The target was a YchJ-like middle NTF2-like domain-containing protein from Corynebacterium.

Target sequence: MMCPCGSGTPYEQCCGVYHRGAPAPTPEALMRSRYTAFVRGDAAYLHRTHAPETRPARYELDPNIQYFALKVHSAVGNTVEFSAHYLVKNQPTAAIPGGILAGLGEGIPGVQRELSRFRKEGNQWLYVAGTMKADAKTGGSP

Starting nanobody (VHH), numbered sequentially along the chain: QVQLQESGGGLVQAGGSLRLSCAASGNSNAINNMGWYRQAPGKEREFVAAIRGPAILDYADSVKGRFTISRDNAKNTVYLQMNSLKPEDTAVYYCASLDGRYWGQGTQVTVSS

Backbone model:
Amino acid sequence: MMCPCGSGTPYEQCCGVYHRGAPAPTPEALMRSRYTAFVRGDAAYLHRTHAPETRPARYELDPNIQYFALKVHSAVGNTVEFSAHYLVKNQPTAAIPGGILAGLGEGIPGVQRELSRFRKEGNQWLYVAGTMKADAKTGGSP
Amino acid sequence: QVQLQESGGGLVQAGGSLRLSCAASGNSNAINNMGWYRQAPGKEREFVAAIRGPAILDYADSVKGRFTISRDNAKNTVYLQMNSLKPEDTAVYYCASLDGRYWGQGTQVTVSS
């Protein structure tokens, strides 16, 4: 029931408002609603909120990608920087040790850190494009 | 700087299957924005399939339903599973970064009728 975007608000009062048709009021709100659409598999929402000049002809979502956490680092002007954490399931060459409990939280973790740009068209924000960022390393790495 | 190495090409009869691999080195995020392209003799290079960020899969109409792009993040490798192959699929297949900066050497796929 809590919104997947991590706002601390139930889905129906958070990203669900935008999925049902209300325009997102800010680039951050749009970005959170698009993240939640990825979690929910809502390709139609992703397509209609992606600027036509940069979007793929259709949104086909990889069912082996499972997003599980979102961290927004900044939202300034027409940009949002975030990290989206995901699992890659069903590896083509991976052996399943012992053959037990396949699919229960298994997967290779990854992080999509992106600086996304947005533009407003009429009363609606649209995702334009993003630049991928390297993840911050923890500990003593330079 | 990213280096890309394709493998898995070969000769196969129509209706058959092949799996191509593209091993990337130098950048663990490279495989999240990678594509497959192909070029038949005397023709321009054409788009086949891509991963656009981790979650979006994109296919040319001519291969949709027959080809599947996938990845193994642990091996930093992108795959192209090609099923129901046709003579028209005969080409050199290249993997490349979507920004066009890095290209593999290519692997030959020949489909006999």

All structures and binding changes described here were predicted by computation rather than measured.

The first mutant, M34L with Y59R, was predicted to associate more readily than the starting design and became the template for further changes. In CDR2, binder Tyr59 had only grazed target Glu60. Arginine formed a salt bridge with it, replacing one from binder Lys64, and made a backbone hydrogen bond to target Arg58. Position 34 in CDR1 had no steady target contact either way, so arginine seemed the likelier cause, though it was not tested alone.

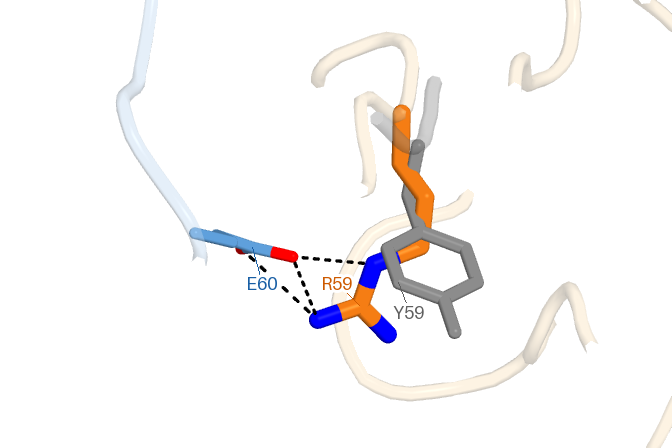
Y59R beside target Glu60, with the old side chain gray, the new one orange and the target residue blue. The close-ups each come from a single predicted structure, whose polar contacts are dashed; the text counts only contacts that most of the models share.

Think of I56M, in CDR2, as a predicted downgrade to binding, and it was not kept. Isoleucine had rested against target Phe38 and Tyr59, whereas methionine lay against Pro56 and Tyr59. Binder Asn29 and Asn32 gained contacts elsewhere, so the contacts did not readily explain the loss. Holding the more flexible methionine in place may have been costly.

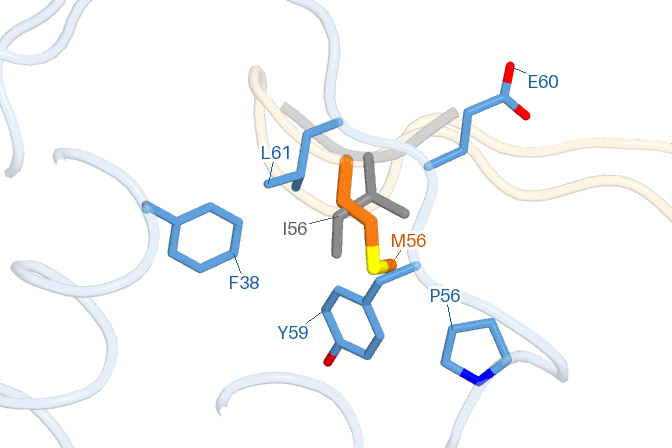
I56M among target Phe38, Pro56 and Tyr59.

Compared with the template, the mutant carrying P54L and L57M showed a large loss of predicted affinity and was dropped. In CDR2, Pro54 had nestled against target Tyr67, Tyr86 and Gln112, while binder Leu57 paired its backbone with target Glu60 and touched Asp62. The mutant could not be placed reliably on the target, and neither change could be blamed separately.

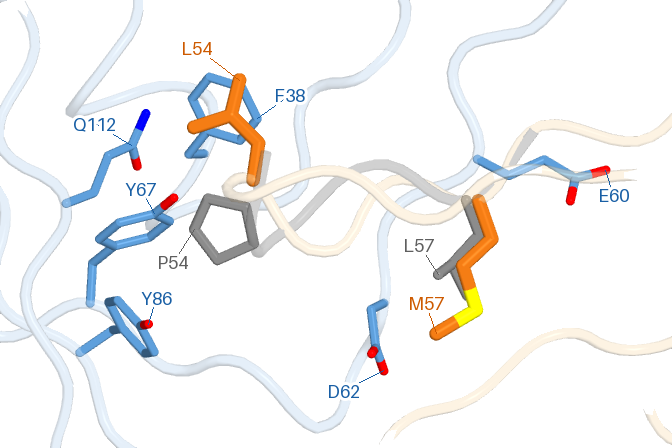
P54L and L57M laid onto the template's pose, near target Glu60, Asp62, Tyr67, Tyr86 and Gln112.

Within CDR2, the D58G change sharply decreased computed affinity, so the template stood. Binder Asp58 had only brushed target Pro56 and Ala57, too little to explain why the mutant lacked a convincing binding mode. Glycine may have loosened the backbone beside binder Leu57, which paired with the target's backbone.

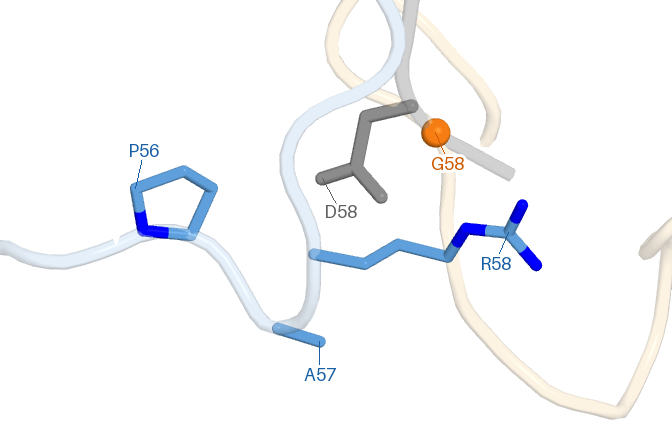
D58G next to target Pro56, Ala57 and Arg58.

The P54A mutant was predicted to associate more readily than the template and replaced it. Alanine kept the contacts with target Tyr67, Tyr86 and Gln112 and added a backbone hydrogen bond to Gln112, plausibly because it has the amide hydrogen that proline lacks. In CDR1, Asn27 reached target Ala134, Asn29 bonded to the backbone of target Arg113, and Asn32 settled against target Tyr86. Binder Arg71 lost its salt bridge to target Asp62.

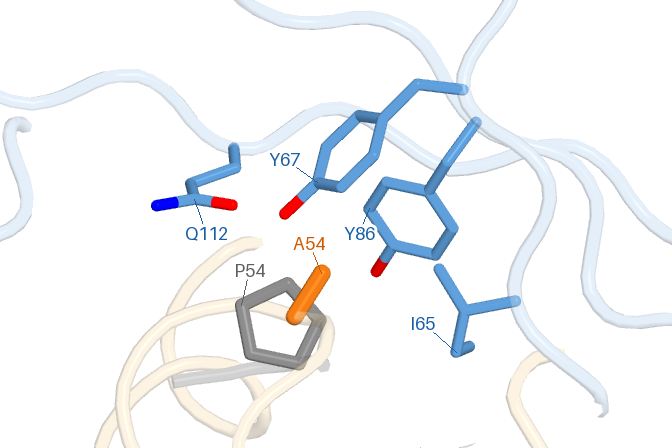
P54A surrounded by target Ile65, Tyr67, Tyr86 and Gln112.

I56S amounted to a severe downgrade in modelled binding and was discarded. Binder Ile56 had leaned on the rings of target Phe38 and Tyr59, and no dependable complex emerged with serine. A small polar side chain probably could not cover this hydrophobic patch.

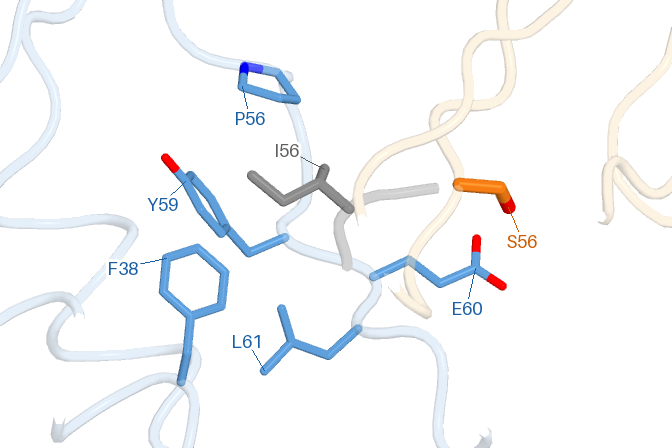
I56S overlaid on the template's pose, with target Phe38, Pro56 and Tyr59.

Relative to the template, the binder carrying N29S and A54P lost predicted affinity and was set aside. Ser29 lacked the hydrogen bonds that asparagine had made to the backbone of target Arg113 and Lys133, and restoring proline removed the bond to target Gln112. Binder Asn27 and Asn32 also lost contacts, although Arg71 regained its salt bridge. Undoing P54A likely contributed, but serine's share remained unknown.

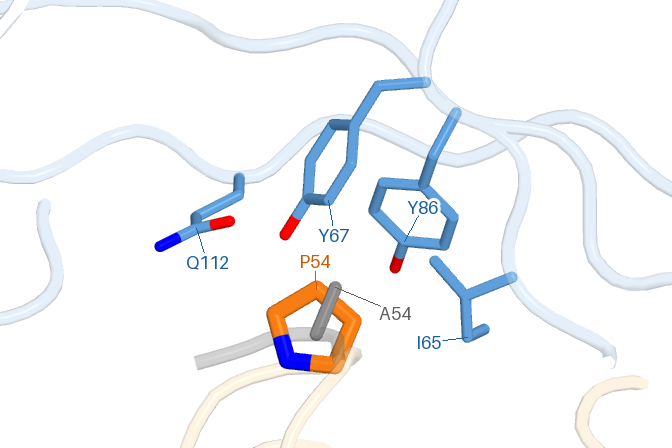
A54P with target Ile65, Tyr67, Tyr86 and Gln112.

Together, the S28N and L98G changes increased predicted affinity, and both entered the template. In CDR1, Ser28 had made no steady contact, and asparagine only skimmed target Ala134 and Asp135. Position 98 in CDR3 had no lasting contact before or after. Binder Asp58 now rested on target Pro56, but the contacts did not show which change helped.

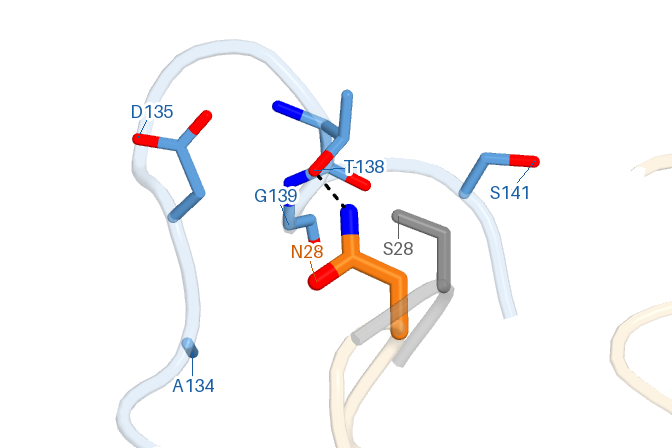
S28N near target Ala134, Asp135 and Thr138.

The N29F mutant was expected to associate far less readily than the template and was not retained. Binder Asn29 had hydrogen-bonded to the backbone of target Arg113 and Lys133, which a phenyl ring cannot do. The mutant's placement was uncertain, but the result suggested that this exposed backbone needed a compact polar partner.

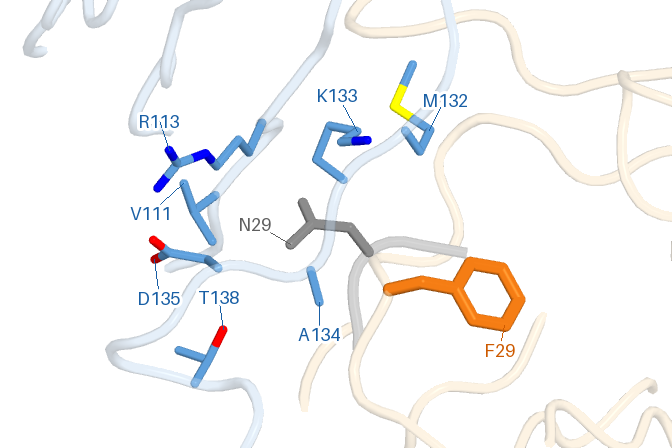
N29F laid onto the template's pose, beside target Arg113, Met132 and Lys133.

Think of I56L as a predicted upgrade to binding, which was carried into the template. Leucine kept isoleucine's contact with target Tyr59 and traded Phe38 for Pro56. Methionine had made the same trade and fared worse, so the partners alone did not explain the gain. Leucine's shorter, branched shape may have fitted them more snugly.

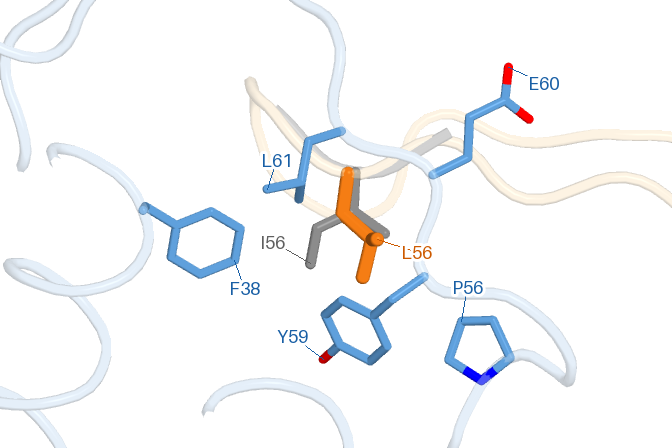
I56L among target Phe38, Pro56 and Tyr59.

Against the template, the mutant with N32A and A54G showed a steep loss of computed affinity and was dropped. It had no reliable bound arrangement. Binder Asn32 had hydrogen-bonded to target Tyr86 and the Val111 backbone, while binder Ala54 lay against target Tyr67 and Tyr86. Removing the amide at 32, the methyl at 54, or both could have been responsible.

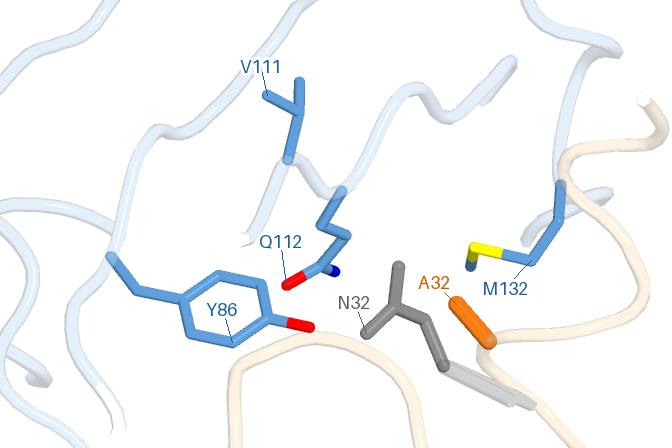
N32A overlaid on the template's pose, with target Tyr86, Val111, Gln112 and Met132.

Within CDR1, the N29D change greatly decreased predicted affinity, so asparagine stayed. Its bonds to the backbone of target Arg113 and Lys133 gave way to glancing contacts with Val111, Lys133, Ala134 and Asp135. Aspartate is similar in size but cannot donate side-chain hydrogen bonds, which probably mattered here. Target Asp135 may also have repelled its charge.

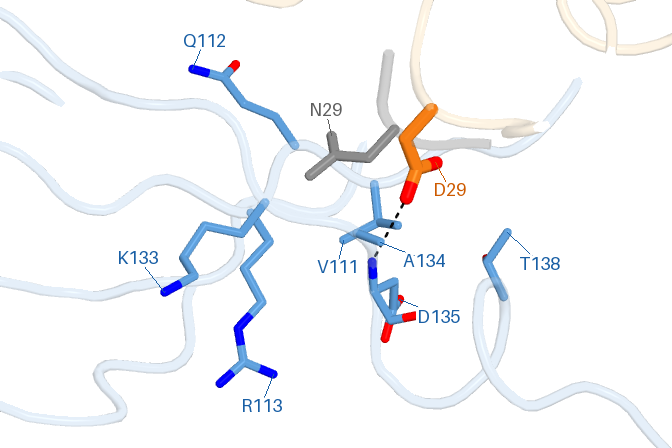
N29D beside target Arg113, Lys133 and Asp135.

The L56H mutant was modelled as associating much less readily than the template and was discarded. Histidine kept the contacts with target Pro56 and Tyr59 and also reached Phe38, while binder Asp58 lost its contact with target Pro56. Touching more of the patch apparently did not make up for placing a polar ring in it.

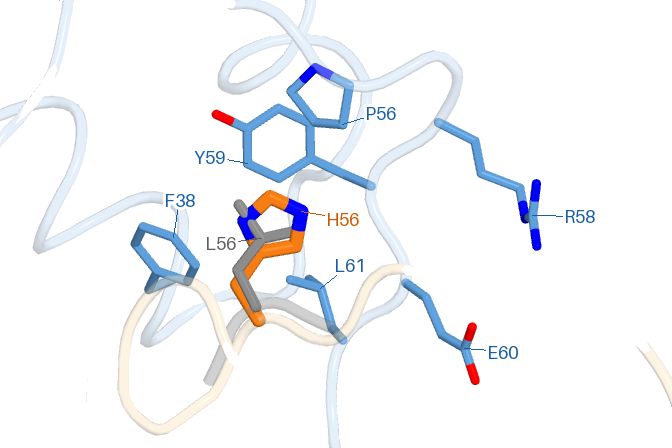
L56H with target Phe38, Pro56 and Tyr59.

A54W was a major downgrade to predicted binding and was not adopted. Tryptophan kept the backbone bond to target Gln112 and the contact with Tyr67, left Tyr86, and reached Tyr35, Phe38, Phe82 and Ala84. Meanwhile, binder Ala55 lost target Phe38 and binder Asp58 lost target Pro56, suggesting that the bulky ring displaced the rest of CDR2.

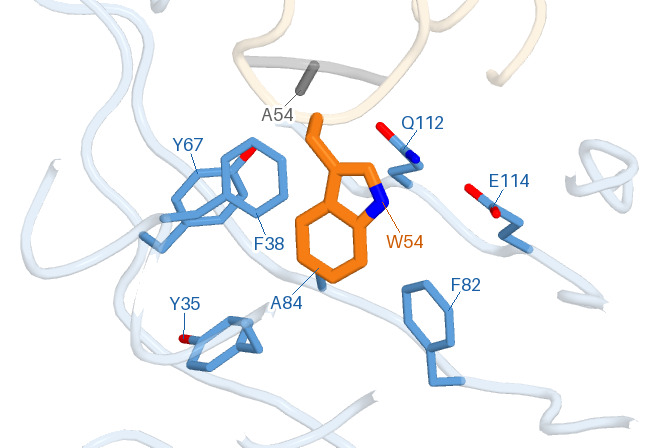
A54W amid target Tyr35, Phe38, Tyr67, Phe82 and Gln112.

Compared with the template, the binder carrying N32V showed a large loss of predicted affinity and was set aside. Valine still touched target Tyr86 and Met132 but could not reproduce asparagine's hydrogen bonds to Tyr86 and the Val111 backbone. Binder Asn29 also lost target Met132, and binder Ala55 lost its backbone bond to target Tyr67. Nonpolar contact alone seemed insufficient here.

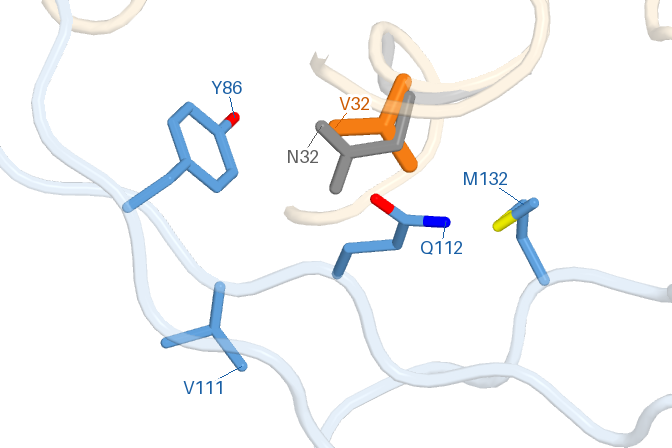
N32V next to target Tyr86, Val111, Gln112 and Met132.

The best design was the template established by I56L. It carried S28N, M34L, P54A, I56L, Y59R and L98G, and was predicted to bind far better than the starting nanobody, with a confidently modelled interface.

Final sequence: QVQLQESGGGLVQAGGSLRLSCAASGNNNAINNLGWYRQAPGKEREFVAAIRGAALLDRADSVKGRFTISRDNAKNTVYLQMNSLKPEDTAVYYCASGDGRYWGQGTQVTVSS

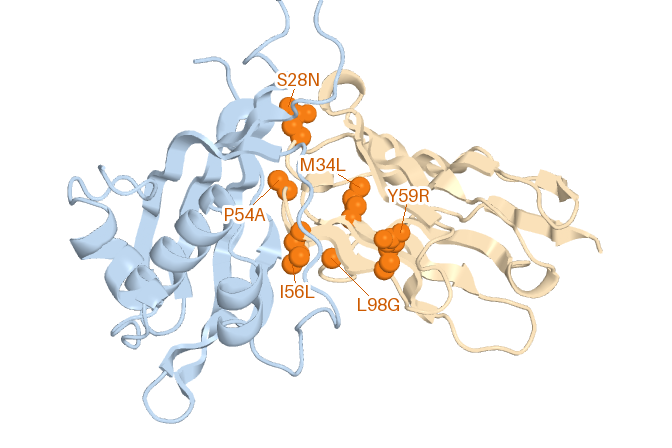
The final complex, with the target pale blue, the binder pale orange and side chains that differ from the start as orange spheres.

The predictions favored an interface carried by CDR1 and CDR2. In CDR1, they preferred asparagine at 29 and 32, supplying hydrogen bonds to target Tyr86 and the backbone of Val111, Arg113 and Lys133. In CDR2, they preferred alanine at 54, small and able to bond through its backbone to target Gln112, and a branched aliphatic residue at 56, ideally leucine, against target Pro56 and Tyr59.

Binder Ala55 and Leu57 paired their backbones with target Asp62 and Glu60, whose acidic side chains met binder Arg71 and Arg59, respectively. Arg59 was introduced only alongside M34L, so its own benefit remained an inference. Framework Asp72 and Asn73 added hydrogen bonds to target Gln91 and Tyr86.

The predictions argued against phenylalanine or aspartate at binder position 29, valine at 32, proline or tryptophan at 54, polar residues or methionine at 56, and glycine at 58. Overall, they favored side chains that matched the local space and hydrogen-bonding needs over those that simply touched more of the target.